# Fitting a nanobody to a bacterial phosphatase

How can a binder cover a surface where glutamates lie beside a tryptophan, a leucine and an exposed stretch of backbone? Apolar groups favor burial, while charged and polar groups need partners to replace the water they lose. This site, on a low molecular weight protein tyrosine phosphatase family protein from Betaproteobacteria, poses both problems. All complexes here are modeled, and the binding outcomes are predictions drawn from them, not measurements.

Target: MPTDLINVLFICGKNRWRSQTAEQMFAGHPDIACASASLSHDVDVAVTGELLEWAELIFVMEPEHKDKLSDRFKDHLRGKRVVCLGILDHYKYMDPALVKLLRIKVPPHLPGGGQVY

Starting nanobody: QVQLQESGGGLVQPGGSLRLSCAASGSISRIIGMGWYRQTPGNQRELVATIGSKGTTNYADSLKGRFTISRENAENTVYLQMNSLKPEDTAIYYCKYQQIGSSNTLEVYWGQGTQVTVSS

A model of the two together, with the target as the first chain:
Amino acid sequence: MPTDLINVLFICGKNRWRSQTAEQMFAGHPDIACASASLSHDVDVAVTGELLEWAELIFVMEPEHKDKLSDRFKDHLRGKRVVCLGILDHYKYMDPALVKLLRIKVPPHLPGGGQVY
Amino acid sequence: QVQLQESGGGLVQPGGSLRLSCAASGSISRIIGMGWYRQTPGNQRELVATIGSKGTTNYADSLKGRFTISRENAENTVYLQMNSLKPEDTAIYYCKYQQIGSSNTLEVYWGQGTQVTVSS
């Protein structure tokens, strides 16, 4: 019985604009629950151990975010899928160009091919 | 909305103990975790301890062995037992609650804070 959602966490480095855009775009997906966080401490939602333990699929935006996440939280990443989307910090929240990139790069990794709502 | 009610702070002598509690109420949904952070003037909030939805705990390295977090699942209440308190533990302690709301997105709530003062 597929009552379970896959827990998806989107992570940015310094702000939450890219990750929060992804969270909003995929919030309506029937098979996932999603959250967004930043590796910076100067944001409203920072990456924490409990978020990482909750997450099953983790998206980072840049390769250095993956390195930083691994350095700070290695024990929390055991058995987790971490995918780098390759999206640079050129976009503000809900920028149409960012939305287009996320629509291309995220769904291949989601169950059932993903759908933006 | 979720409301957080914190209690248990106060003044204590060095070496003493306090137990903080935080109860979440209102629109409770799928919990991610609860925890405690603390803040001194001029500094950012820092992690003290968290407990996840499956009971896994995390502690700041500097507090190892002195503080214990626990949760009463049926009451959505988290506790922080603080032993062997030191003056540097003086801070405002904030409860944090995280859940996935009805929109399947993250919701984060903070308590108003409770003062802990360790002084002779």

Numbering is sequential along each chain rather than by an antibody scheme. Mutations are always in the binder, and each design is built on and compared with the best design so far.

## CDR3 and the target's strand

Binder T105 lies against the target's E23 and A27. Is T105I predicted to help, hurt or be neutral? It is neutral, and is not kept. Isoleucine touches the same residues, which suggests that the threonine hydroxyl contributes little.

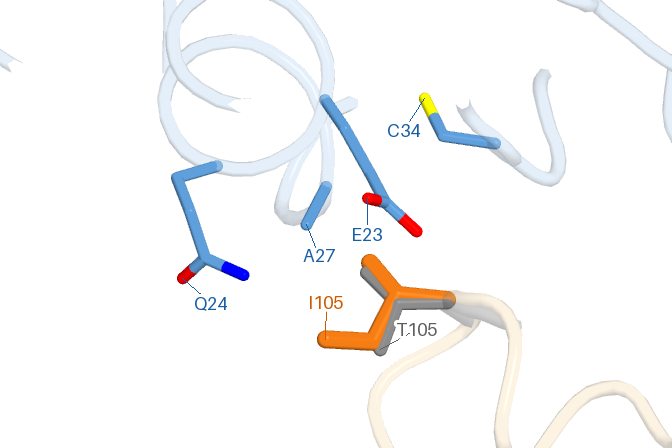
T105I near target E23 and A27, with the old side chain gray, the new one orange and target residues blue. These views use one predicted model apiece and draw its polar contacts as dashes; a bond that most other predictions lack is treated as absent in the text.

Binder I100 rests on the target's A33 and W54. Does predicted binding drop with I100P? Yes, steeply, and no reliable pose emerges. Proline probably gives up apolar reach while constraining the CDR3 backbone.

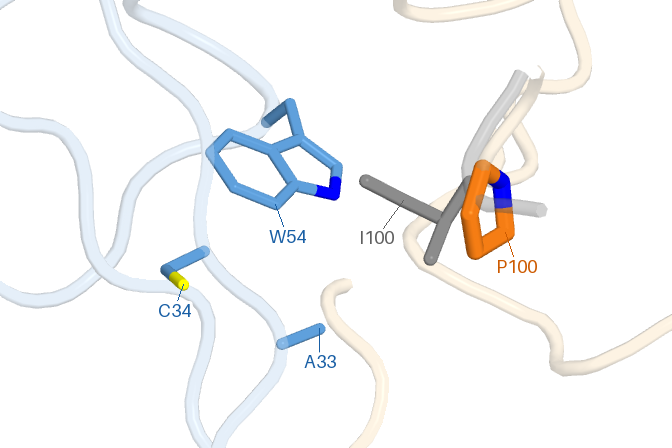
I100P beside target A33, C34 and W54.

I100L and T105S together alter the binder's contacts with target A33 and W54, and with E23 and A27. Is the pair predicted to enhance affinity, reduce it or leave it alone? It reduces it greatly, leaving the pose uncertain. Leucine's different branching may fit poorly, but serine also removes a methyl group, and the effects cannot be separated.

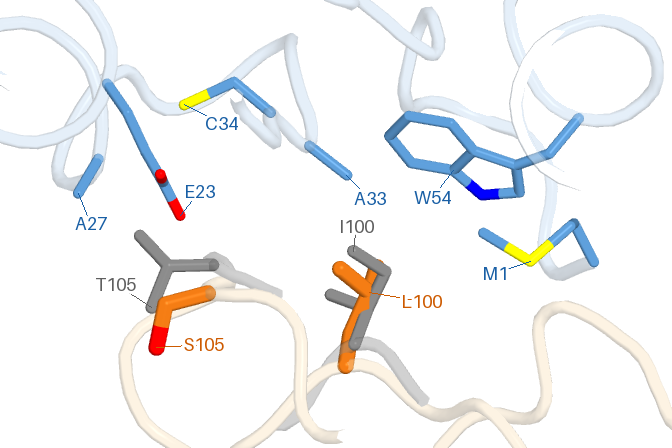
I100L and T105S with target E23, A27, A33 and W54.

## CDR2 and the acidic helix

Binder G52 has no steady contact, and S103 only grazes the target's A27. Would you expect G52S with S103T to gain or lose affinity? The model predicts a gain, and both mutations are carried forward.

Binder S52 hydrogen-bonds to target E53, a plausible source of the gain, though it is not tested alone; T103 still just brushes A27. Binder L106 shifts from target V45 to L51, and the hydrogen bonds from binder Q44 to target D42 and binder T50 to target E50 disappear.

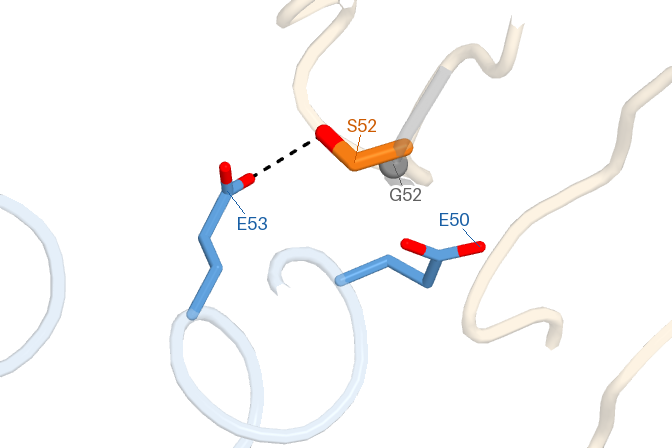
G52S beside target E50 and E53.

Binder T56 now hydrogen-bonds to target E53, while T103 sits at the edge of A27. Is the binder improved by T56I with T103S? It appears not; predicted binding worsens sharply. I56 touches E53 but cannot hydrogen-bond to it, a likely cost, although the reversal at 103 may also matter. Binder I100 loses target A33, and new hydrogen bonds to target N7 and D42 do not compensate.

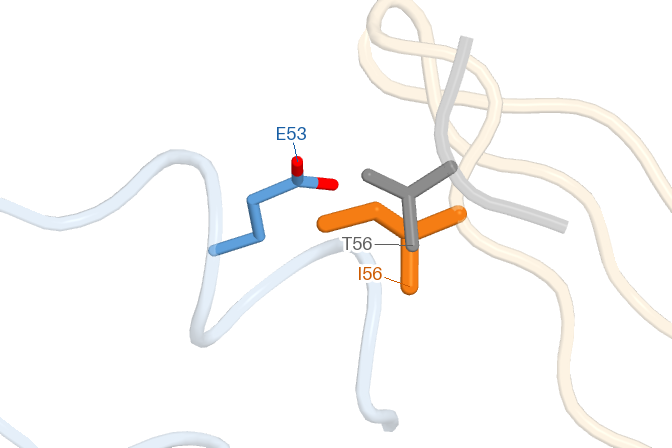
T56I beside target E53.

Binder Q98 grazes target T48, E50 and L51, and S102 makes no steady contact. Does Q98L with S102R help, hurt or do neither? It is predicted to help, and both mutations stay. L98 settles against target L51, an apolar pairing that may explain the gain. R102 finds no steady partner, but its contribution cannot be excluded.

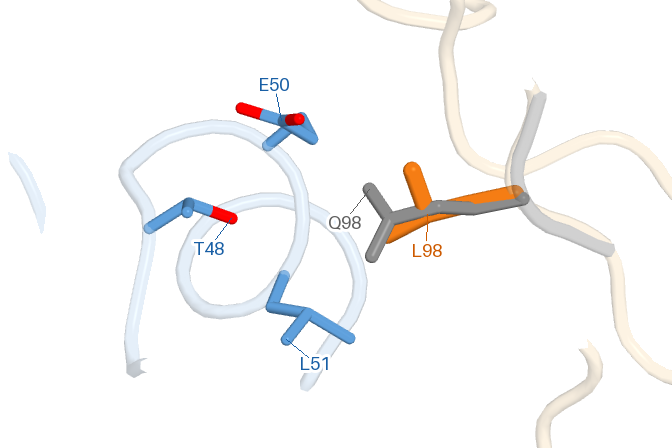
Q98L among target T48, E50 and L51.

Binder N58 has no lasting contact with the target. Does modeled binding fall with N58E? No, it climbs, and this becomes the best design so far. E58 hydrogen-bonds to target H76, which seems to outweigh the cost of bringing another negative charge near target E50.

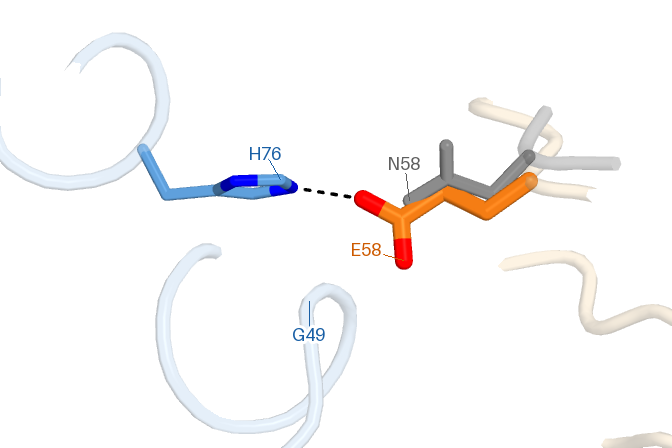
N58E near target G49 and H76.

Binder S52 touches target E50 and hydrogen-bonds to E53. How would you classify S52K: affinity-enhancing, reducing or neutral? Strongly reducing, in the prediction. Lysine lies against both glutamates without forming a salt bridge. Binder T56 loses its bond to E53, Q44 its bond to target D42, and I32 its contact with target L51. The longer side chain probably crowds the site despite its complementary charge.

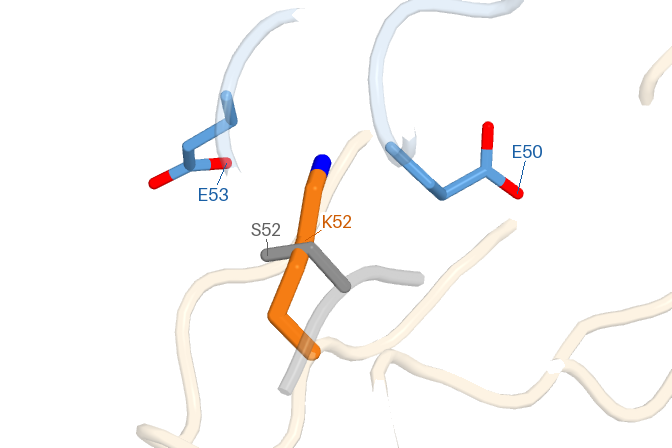
S52K beside target E50 and E53.

## The apolar patch and its rim

Binder I32 nestles against target E50, L51 and W54. Binder L106 touches target A35 and L51, and its backbone hydrogen-bonds to E23 and the C34 backbone. Can you tell whether I32L with L106F gains or loses affinity? It is predicted to lose heavily, with no dependable pose. Either altered branching or the bulky ring could spoil the fit.

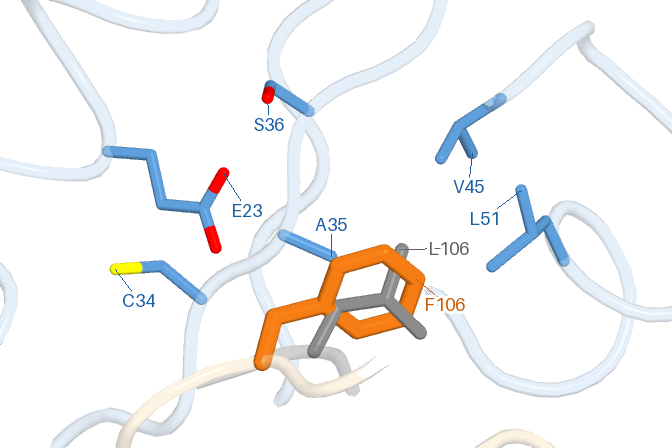
L106F among target E23, C34, A35 and L51.

T56Y replaces the binder's hydrogen bond partner for target E53, and L106M the leucine on target A35 and L51. Do they improve the binder? It appears not; modeled binding worsens.

Y56 touches target G49, E53 and H76, but hydrogen-bonds to H76 instead of E53, while binder E58 switches from H76 to the G49 backbone. M106 keeps its backbone bonds but trades target L51 for V45. Contacts with target E50 and A33 also thin out. Either mutation may be displacing better interactions.

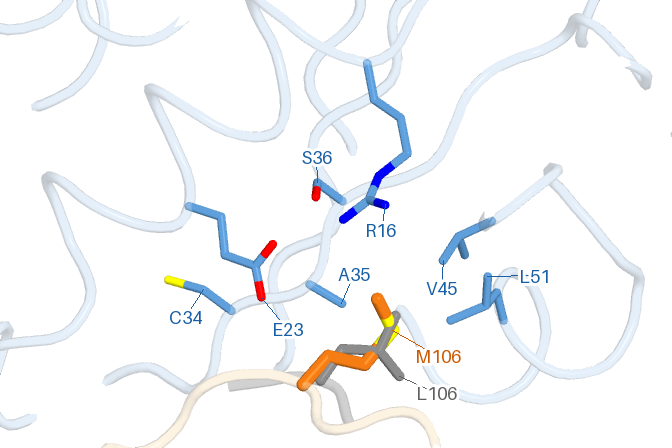
L106M with target C34, A35, V45 and L51.

S52F replaces the binder's serine that touches target E50 and bonds to E53. Does it help, hurt or make no difference? It is predicted to hurt badly. The ring meets target G49, E50 and E53 but offers no hydrogen bond, and binder I32 again loses target L51. As with lysine, bulk is the likely problem.

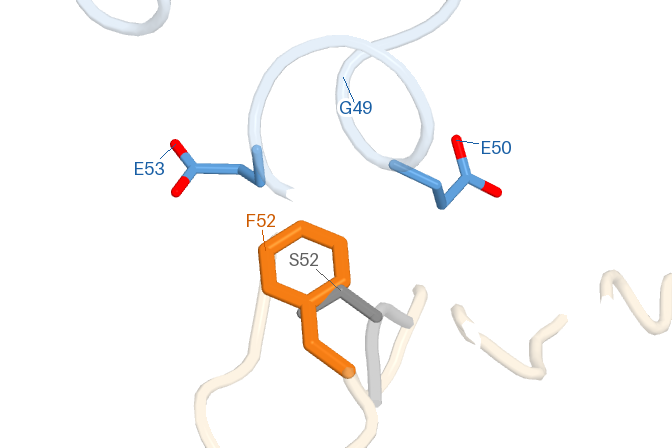
S52F against target G49, E50 and E53.

Binder G33 barely reaches target E50, and binder E58, also near E50, bonds to target H76. Does computed binding drop with G33H and E58I? Yes, drastically, and the model finds no convincing pose. Isoleucine cannot keep the H76 bond, and histidine may not fit in glycine's space; either could be responsible.

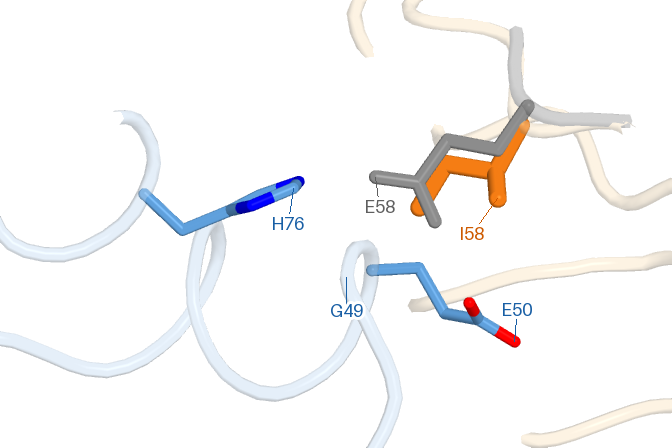
E58I, laid onto the earlier design's pose, near target G49, E50 and H76.

## Around target E50 and W54

Binder K96 skims target T48 and E50, while T105 rests on target E23 and A27. Is K96R with T105I affinity-enhancing, reducing or neutral? Neutral by prediction, so neither mutation is kept. R96 forms a salt bridge with E50 and I105 retains the threonine's contacts, but binder L106 loses its backbone bond to E23. The gain and loss may cancel.

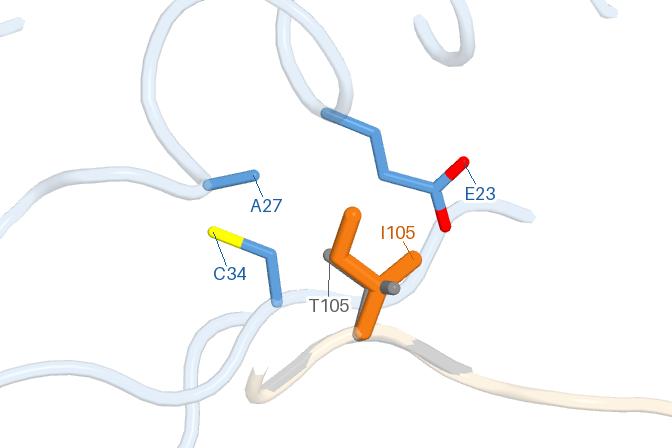
T105I beside target E23, A27 and C34.

Binder L98 now leans on target E50, and L106 on target A35 and L51. Would L98I with L106E gain or lose affinity? A large loss is predicted. I98 hardly reaches E50. E106 keeps its backbone bonds and adds a salt bridge to target R16 and a bond to the S36 backbone, but it leaves L51 and brings like charge near E23. The new polar contacts probably fail to repay the repulsion and lost packing.

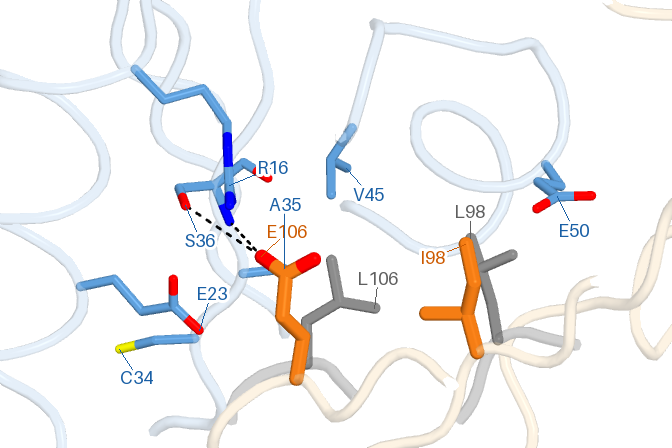
L106E and L98I with target R16, E23, A35 and E50.

Binder T50 sits against target E50. Is the design improved by T50Y? Apparently not; predicted binding weakens. Tyrosine still touches E50, and binder K96 gains a salt bridge to it, but binder I32 loses target E50 and L51. The larger ring seems to disturb its neighbor's packing.

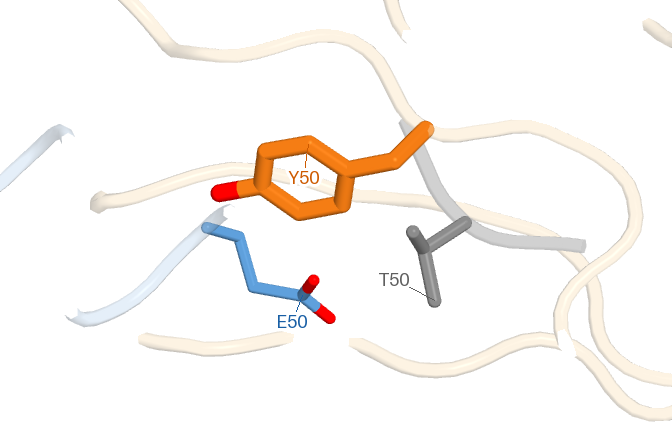
T50Y beside target E50.

Binder L98 touches target E50, and I100 touches target W54. How would you rate L98N with I100Y: helpful, harmful or neutral? Very harmful, the model predicts.

N98 hydrogen-bonds to E50, and Y100 spreads over target A33, C34 and W54, bonding to the C34 backbone. Binder N104, however, loses both A33 and its own backbone bond to C34, and Q44 loses target D42. Tyrosine may disrupt the strand pairing, though the polar replacement at 98 could also contribute.

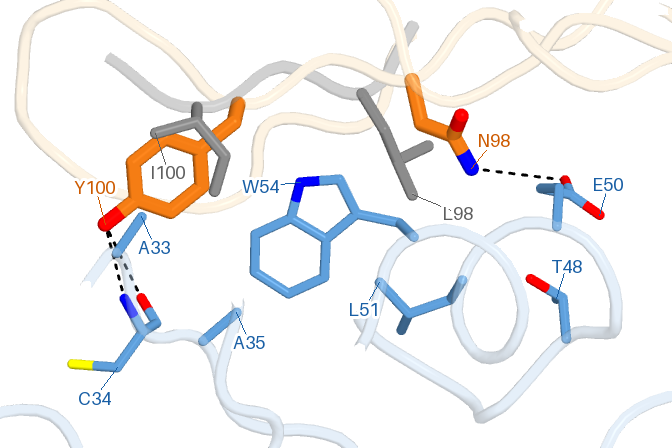
I100Y and L98N with target A33, C34, E50 and W54.

Binder I32 contacts target E50, L51 and W54, and binder K54 lies along target E53. Does predicted binding drop with I32V and K54V? Yes, it drops. V32 no longer reaches E50, V54 scarcely meets E53, and binder T105 loses target E23, although K96 gains a salt bridge to E50. Both shorter side chains plausibly leave the helix less well covered.

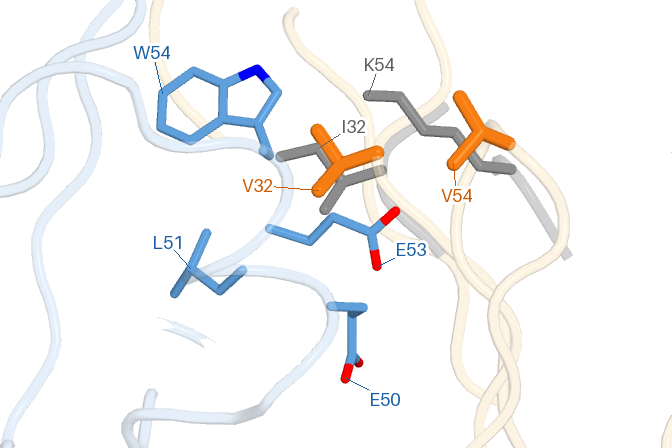
I32V and K54V with target E50, L51, E53 and W54.

## The whole interface

The best design overall carries G52S, N58E, Q98L, S102R and S103T. It is predicted to bind far better than the starting nanobody, with a confidently modeled interface.

Final nanobody: QVQLQESGGGLVQPGGSLRLSCAASGSISRIIGMGWYRQTPGNQRELVATISSKGTTEYADSLKGRFTISRENAENTVYLQMNSLKPEDTAIYYCKYLQIGRTNTLEVYWGQGTQVTVSS

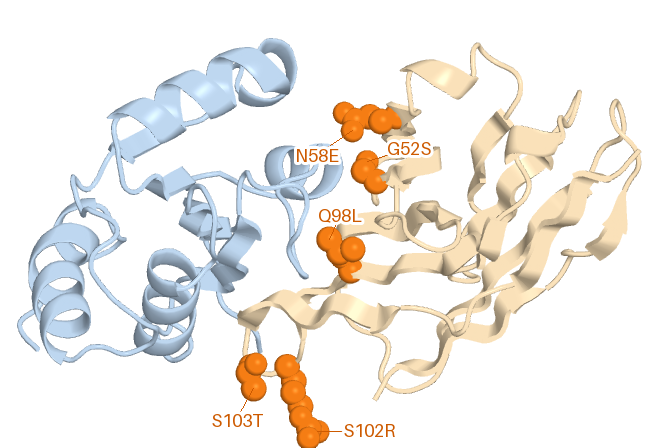
The final complex, with the target pale blue, the binder pale orange and side chains that differ from the start as orange spheres.

The predictions favor closely fitted apolar side chains around the target's L51 and W54: isoleucine at binder 32 and 100, and leucine at 98 and 106. Many replacements here come in pairs, so individual preferences remain tentative. The backbones of binder N104 and L106 pair with target C34, while position 105 accepts threonine or isoleucine.

Along the acidic helix, the predictions favor small hydroxyl-bearing residues: binder S52 and T56 to hydrogen-bond with target E53, and T50 to fit against target E50. Glutamate at binder 58 supplies a partner for target H76.

They disfavor bulk at binder 50 and 52, proline at 100, and probably charge at 106. None of the designs that add a salt bridge improves predicted binding, so this surface appears to reward a snug fit and well-placed hydrogen bonds more than charge matching alone.